Biochemist: A leucine on a target helix, flanked by an arginine and an aspartate, marks this site on diguanylate cyclase.

The target sequence is: MPRDIDALTQLYTAAYIEEDLADEMSRARRFGRDLGLLLLEPIIPDTLRLDMNYPVLKRLAQTCRHCTRQVDDGVRLANQILLVLPETSAEGIETIAGKIANSFEECTFTHSNTGQTFVGRFHDARVVFPNEIEDAHQLVDMLKAQLNQSKNASKG

The starting minibinder, 93 residues long, is: HPLERLAERLIALFYREFDRLLPKLPPGDQRALRRLASLLEQFRRGEISEEEAVRRAIATVDGVTEENFDVMVQMYLILMAAVRTIAAIRAQQ

The two are predicted to dock like this:
Amino acid sequence: MPRDIDALTQLYTAAYIEEDLADEMSRARRFGRDLGLLLLEPIIPDTLRLDMNYPVLKRLAQTCRHCTRQVDDGVRLANQILLVLPETSAEGIETIAGKIANSFEECTFTHSNTGQTFVGRFHDARVVFPNEIEDAHQLVDMLKAQLNQSKNASKG
Amino acid sequence: HPLERLAERLIALFYREFDRLLPKLPPGDQRALRRLASLLEQFRRGEISEEEAVRRAIATVDGVTEENFDVMVQMYLILMAAVRTIAAIRAQQ
């Protein structure tokens, strides 16, 4: 059965949340196994953010594919990537996030109009399911809220 | 003059895509698209700087639904191509 694939990133589209994430959550609860969720958003200089959104997000998606297992799923959510990591604890998420960060830092991006450069970095938010949230959309919304809090804290 | 013709073509492209997209958008996203057009016109009239137009345009796109994020980013890119071309013309004068 075909699933919606995002042409830019080759990851699943947001339709994954309603149809597939809920199934992954049900399996995790039923068998008592951790489901790791990792939300990533590239760090791009403010005035370059939309100009560089697609090339940076595409490269981050490629990095995620190289750093994750075949059983792991990637989902594109606008300018963010959600990684859905079966049987992955908080420590496992930390390891995967570190692997992605180390690989993505090897990328240098250049904005052609200004010549400005920056290194591949991202903000992230992490959660392990099961937890008190039972709805897939609410779980993703909590991750987005946590990521926004992380972004605001880094601005000081 | 080549930059002036480029600016005119980019503005025309923006409004051609504006007219095609507007009726397909939900009301909140329609307001966002109209705001992008307003920013272009304010910049063309010299009422705001390039930096201010960029800042406000990015904030406008941030408020759009996820469903229409990509089309609004594309409208942003056309807008900014026009804004940058006009800024380049002004810098030569």

How do they meet?

Structural biologist: That leucine, target Leu50, lies against binder Ile58 and Val61 from helix 3 and Tyr76 from helix 4. Around it, binder Asp62, Glu66, Asp70 and Arg84 form salt bridges with target Arg49, Lys144, Arg76 and Asp51, respectively. All structures and outcomes here are computed predictions, not measurements, and real binding may differ.

Biochemist: What do the binder mutations p.Val54Gln and p.Gln74Pro do in the first round?

Structural biologist: Predicted affinity increases, and both enter the working design. On helix 3, Val54 rests against target Thr47, whereas Gln54 hydrogen-bonds to its backbone. Position 74, on helix 4, only grazes target Tyr54 either way. Elsewhere, binder Tyr76 gains a hydrogen bond to target Asp51 and binder Glu66 meets target Ala78, while binder Asp70 loses its packing and backbone hydrogen bond with target Tyr54. Neither mutation can take the credit alone.

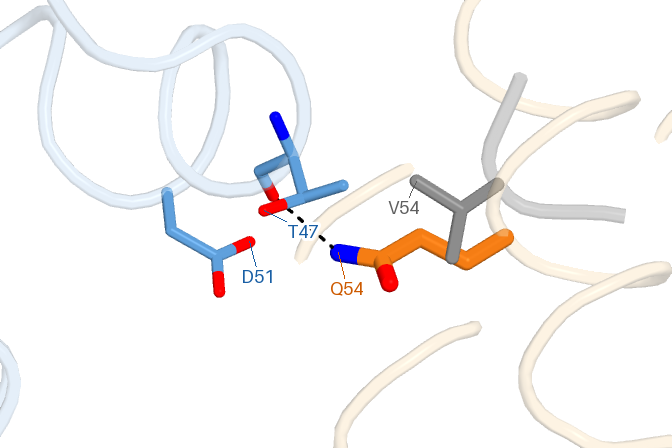
The p.Val54Gln mutation, with the old side chain gray, the new one orange, and target Thr47 and Asp51 blue. The close-ups each come from a single predicted structure, whose polar contacts are dashed; the text goes by what most predictions agree on, which may be fewer bonds.

Biochemist: What about p.Glu66Gln, in the loop before helix 4, with p.Tyr76Phe?

Structural biologist: They are predicted to impair binding severely, leaving no reliable placement for the binder. Glutamine lacks the charge that pairs with target Lys144, and phenylalanine lacks the hydroxyl for target Asp51. Either loss could matter.

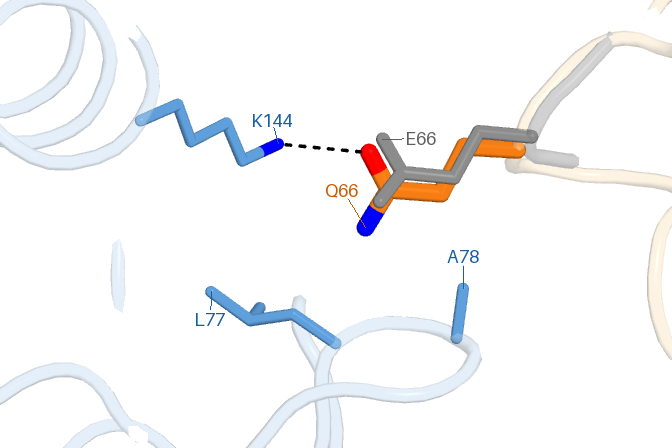
The p.Glu66Gln mutation beside target Leu77, Ala78 and Lys144.

Biochemist: And p.Asp70Trp with p.Arg84Tyr, both on helix 4?

Structural biologist: Predicted affinity decreases sharply, and the pose becomes uncertain. Bulky aromatics replace the charged partners of target Arg76 and Asp51, so lost salt bridges or crowding may be responsible.

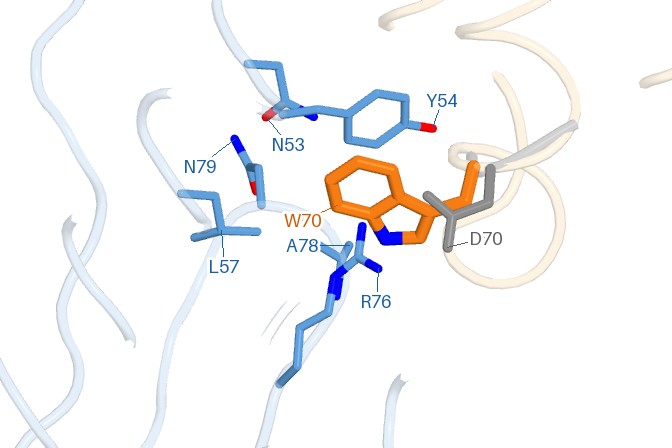
The p.Asp70Trp mutation laid onto the earlier design's pose, near target Tyr54 and Arg76.

Biochemist: How does p.Asp62Asn on helix 3 fare alone?

Structural biologist: It is predicted to impair binding greatly, with no dependable pose. Asparagine is about the size of aspartate but neutral, which suggests that the charge facing target Arg49 matters.

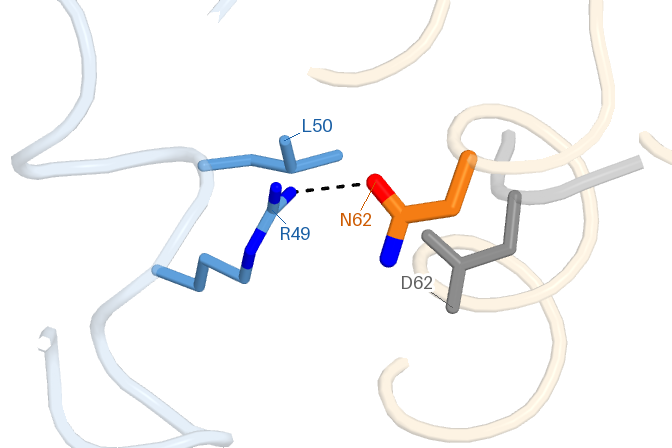
The p.Asp62Asn mutation with target Arg49 and Leu50.

Biochemist: What happens with p.Phe69Trp on helix 4?

Structural biologist: This is predicted to improve binding and joins the working design. Phenylalanine lies against target Asn53, Ala78 and Asn79. The larger indole keeps those contacts, reaches target Leu50 and hydrogen-bonds to target Asn53, so it probably fills this surface better.

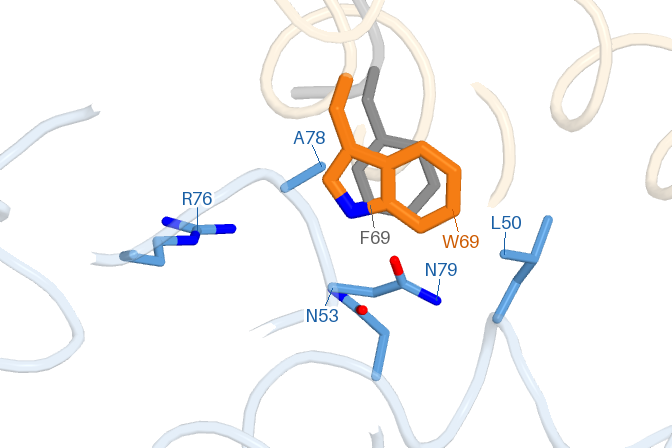
The p.Phe69Trp mutation among target Leu50, Asn53, Ala78 and Asn79.

Biochemist: Does p.Ile58Met change anything?

Structural biologist: Predicted affinity is about level, so Ile58 stays. Flexible methionine adds target Arg49 to isoleucine's contacts with Thr47 and Leu50, but binder Trp69 and Tyr76 lose their hydrogen bonds to the target. The changes may cancel.

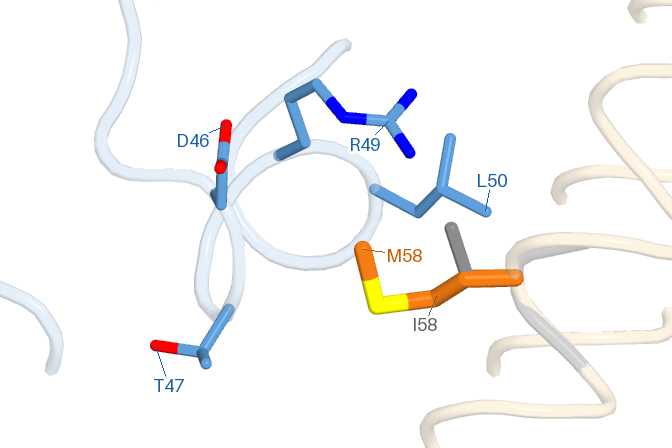
The p.Ile58Met mutation near target Thr47, Arg49 and Leu50.

Biochemist: What comes of p.Asp62Leu with p.Arg84Lys?

Structural biologist: A large decrease in predicted affinity, with no trustworthy arrangement of the complex. Leucine cannot form a salt bridge to target Arg49, and lysine, though positive, offers target Asp51 a different geometry. This fits a need for Asp62 without isolating it.

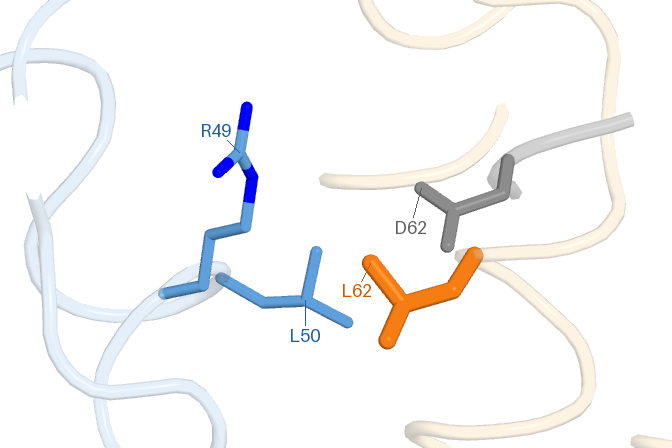
The p.Asp62Leu mutation beside target Arg49 and Leu50.

Biochemist: And p.Arg34Lys, over on helix 2?

Structural biologist: Predicted affinity increases, so the working design takes Lys34. Neither side chain touches the target consistently, and the contacts do not explain the gain.

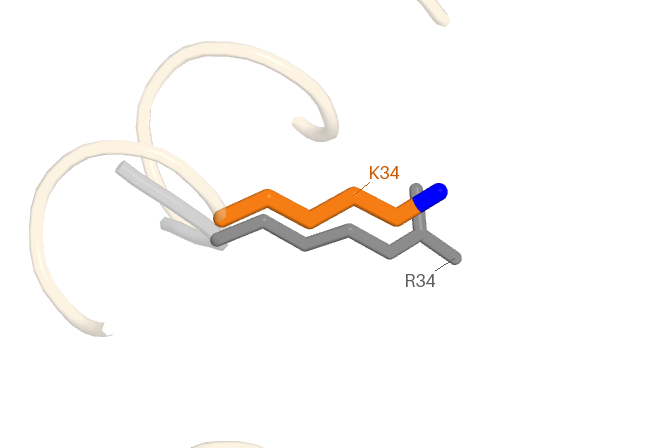
The p.Arg34Lys mutation, with no target residue close enough to draw.

Biochemist: Back in the loop, what does p.Glu66Tyr do?

Structural biologist: It is predicted to impair binding severely. Tyrosine keeps glutamate's packing against target Leu77 and Ala78 and adds target Ala14, but that apparently cannot replace the lost salt bridge to target Lys144.

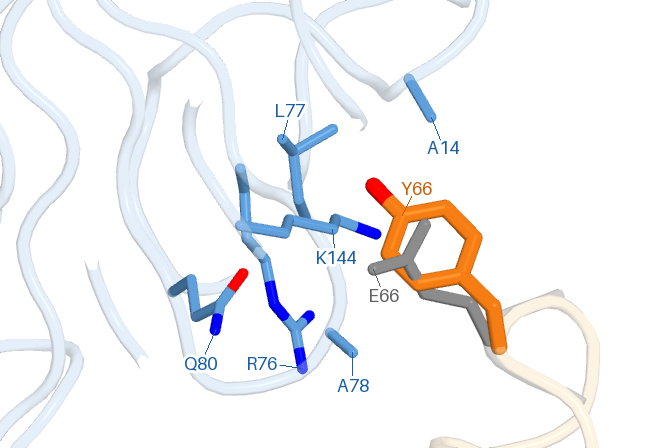
The p.Glu66Tyr mutation among target Ala14, Leu77, Ala78 and Lys144.

Biochemist: How does the round with p.Trp69Phe and p.Ala82Thr go?

Structural biologist: Predicted affinity decreases. The smaller ring no longer reaches target Leu50, while position 82 on helix 4 has no lasting target contact either way. The reversal at 69 is the likelier cause, given its earlier effect alone.

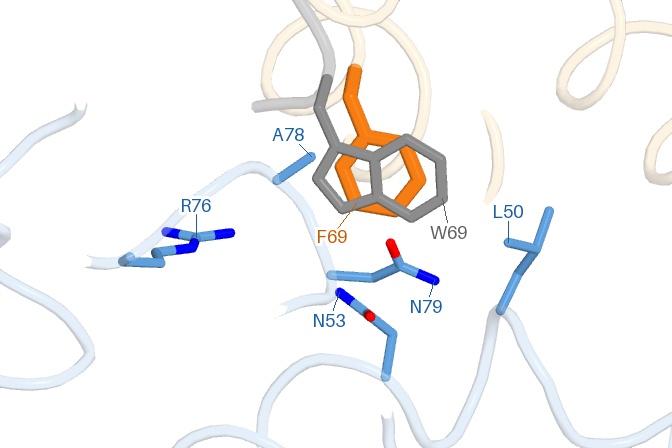
The p.Trp69Phe mutation with target Leu50, Asn53, Ala78 and Asn79.

Biochemist: What about reversing a charge with p.Glu66Lys?

Structural biologist: That is predicted to impair binding. Lysine still touches target Ala78 but loses target Leu77 and the bridge to Lys144, although binder Tyr76 gains packing against target Asp51. The missing charge pair is a plausible cause, but the contacts do not explain why tyrosine fares worse.

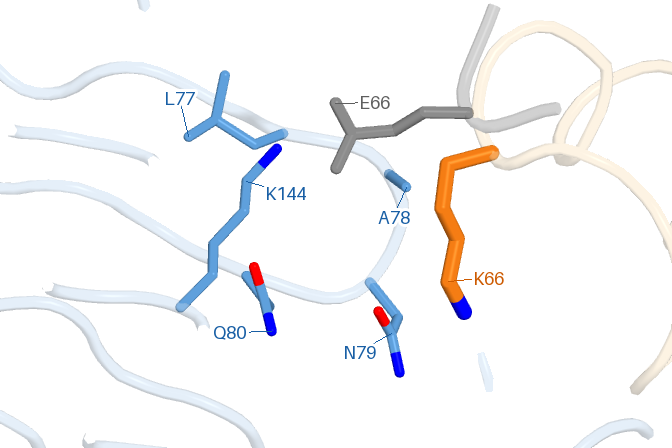
The p.Glu66Lys mutation near target Leu77, Ala78 and Lys144.

Biochemist: And p.Ala53Val together with p.Trp69Phe?

Structural biologist: Again predicted affinity decreases. Binder position 53, on helix 3, has no regular target partner before or after, and Phe69 again falls short of target Leu50. The shared loss points toward the ring.

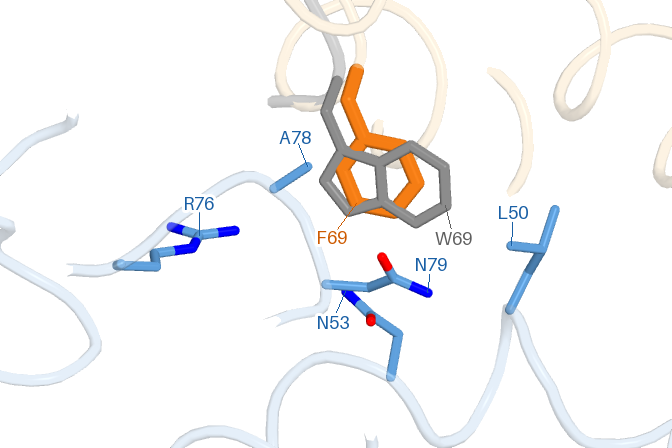
The p.Trp69Phe mutation beside target Leu50, Asn53, Ala78 and Asn79.

Biochemist: What follows from p.Tyr76Thr?

Structural biologist: Predicted affinity decreases steeply. Threonine still touches target Leu50, but the hydrogen bond to target Asp51 disappears, presumably because the shorter side chain cannot reach. Binder Leu77 gains contact with target Leu50, while binder Gln54, Trp69 and Pro74 lose interactions with target Thr47, Leu50 and Tyr54, respectively. The tyrosine may help seat the whole interface.

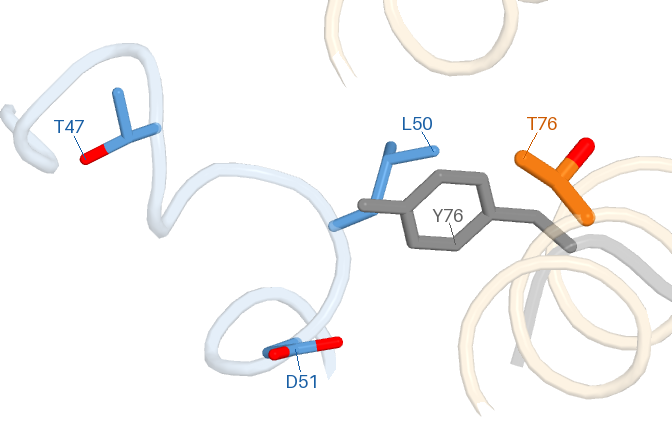
The p.Tyr76Thr mutation with target Thr47, Leu50 and Asp51.

Biochemist: How about p.Arg44Lys on helix 2?

Structural biologist: Predicted binding is essentially unchanged, and Arg44 stays. The swap preserves charge, and neither residue steadily engages the target.

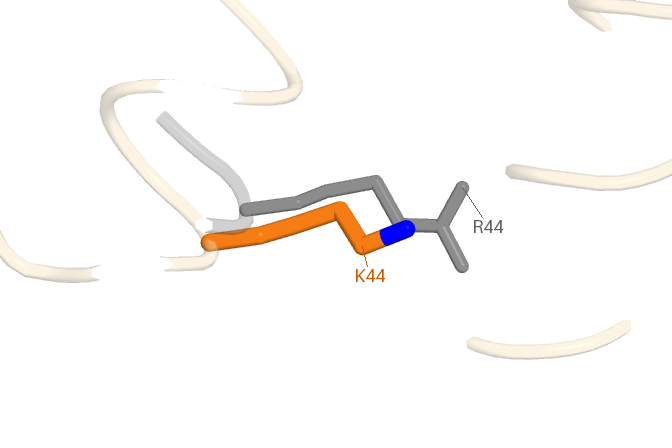
The p.Arg44Lys mutation, with no target residue near enough to show.

Biochemist: What does p.Pro74Thr do?

Structural biologist: It is predicted to impair binding. Proline now sits against target Tyr54, which threonine only brushes. Binder Asp70 regains its backbone hydrogen bond with that tyrosine and escapes the like charge of target Asp6, but the ring-to-ring packing seems to count for more.

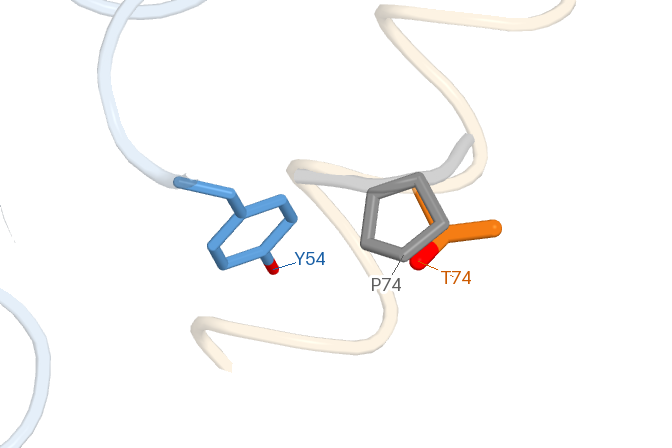
The p.Pro74Thr mutation beside target Tyr54.

Biochemist: And p.Glu66Asp?

Structural biologist: Predicted affinity holds roughly steady, and the working design keeps Glu66. The shorter acid loses target Leu77 but retains Ala78 and the bridge to Lys144, suggesting that charge matters more than length.

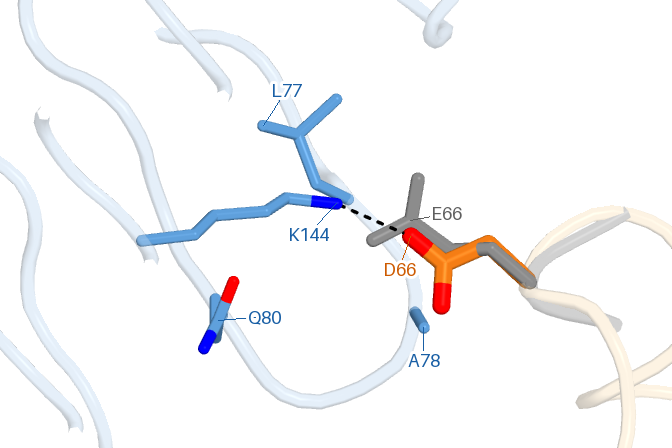
The p.Glu66Asp mutation near target Leu77, Ala78 and Lys144.

Biochemist: How does p.Glu66Asn compare with the working design?

Structural biologist: Here predicted affinity decreases. Of glutamate's partners, asparagine keeps only target Ala78. Since the similarly sized aspartate is tolerated, the missing bridge to target Lys144 is the likely reason.

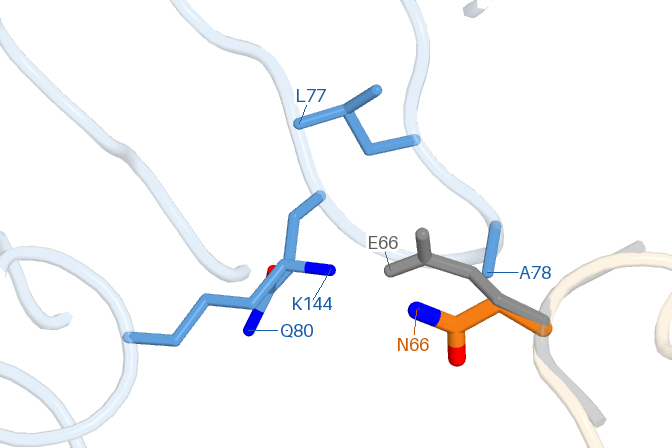
The p.Glu66Asn mutation with target Leu77, Ala78 and Lys144.

Biochemist: What about p.Ile58Ser with p.Trp69Phe?

Structural biologist: The pair is predicted to impair binding greatly. Isoleucine covers target Thr47 and Leu50, whereas small, polar serine only skims Arg49 and Leu50. Phe69 keeps target Asn53 and Ala78 but loses Leu50 and Asn79. Both mutations uncover the same leucine, which may explain the size of the drop.

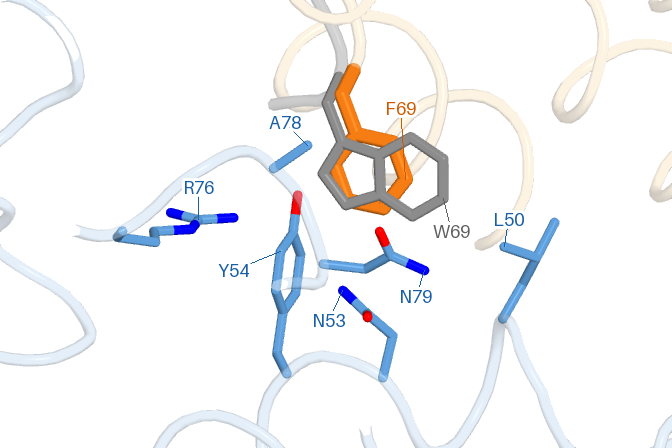
The p.Trp69Phe mutation among target Leu50, Asn53, Ala78 and Asn79.

Biochemist: Which design is best overall?

Structural biologist: The one carrying p.Arg34Lys, p.Val54Gln, p.Phe69Trp and p.Gln74Pro. Its predicted binding is far better than the starting design's, and its interface is modelled with confidence.

Its sequence is: HPLERLAERLIALFYREFDRLLPKLPPGDQRALKRLASLLEQFRRGEISEEEAQRRAIATVDGVTEENWDVMVPMYLILMAAVRTIAAIRAQQ

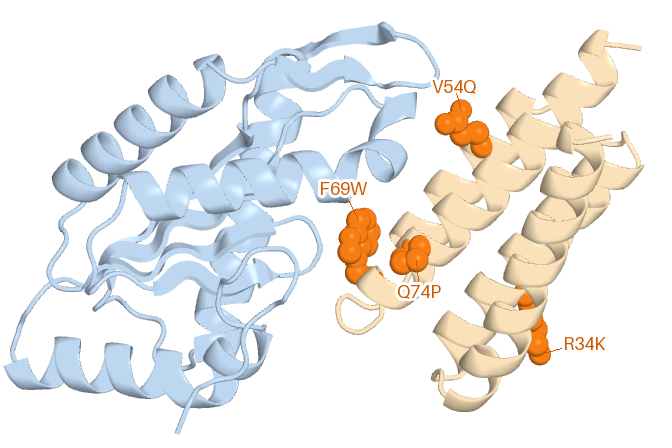
The whole final complex, with the target pale blue, the binder pale orange, and side chains that differ from the start as orange spheres.

Biochemist: So what does this target want from a binder?

Structural biologist: The predictions favor hydrophobic cover for target Leu50, supplied by binder Ile58, Val61, Trp69 and Tyr76. Tryptophan's advantage at 69 is probably reach, since its hydrogen bond to target Asn53 is absent from the final design. Tyrosine suits 76 by offering both a ring and a hydroxyl for target Asp51. Binder Val73, Pro74 and Leu77 give target Tyr54 a nonpolar surface, and binder Gln54 bonds to the backbone of target Thr47.

Around that core, they favor complementary charges: aspartate at 62 for target Arg49, and either acid at 66 for target Lys144. Binder Asp70 and Arg84, facing target Arg76 and Asp51, also look worth keeping, though that evidence comes only from paired mutations. The changes to avoid are neutralizing or reversing these charges, even for extra packing, and shrinking the side chains around target Leu50.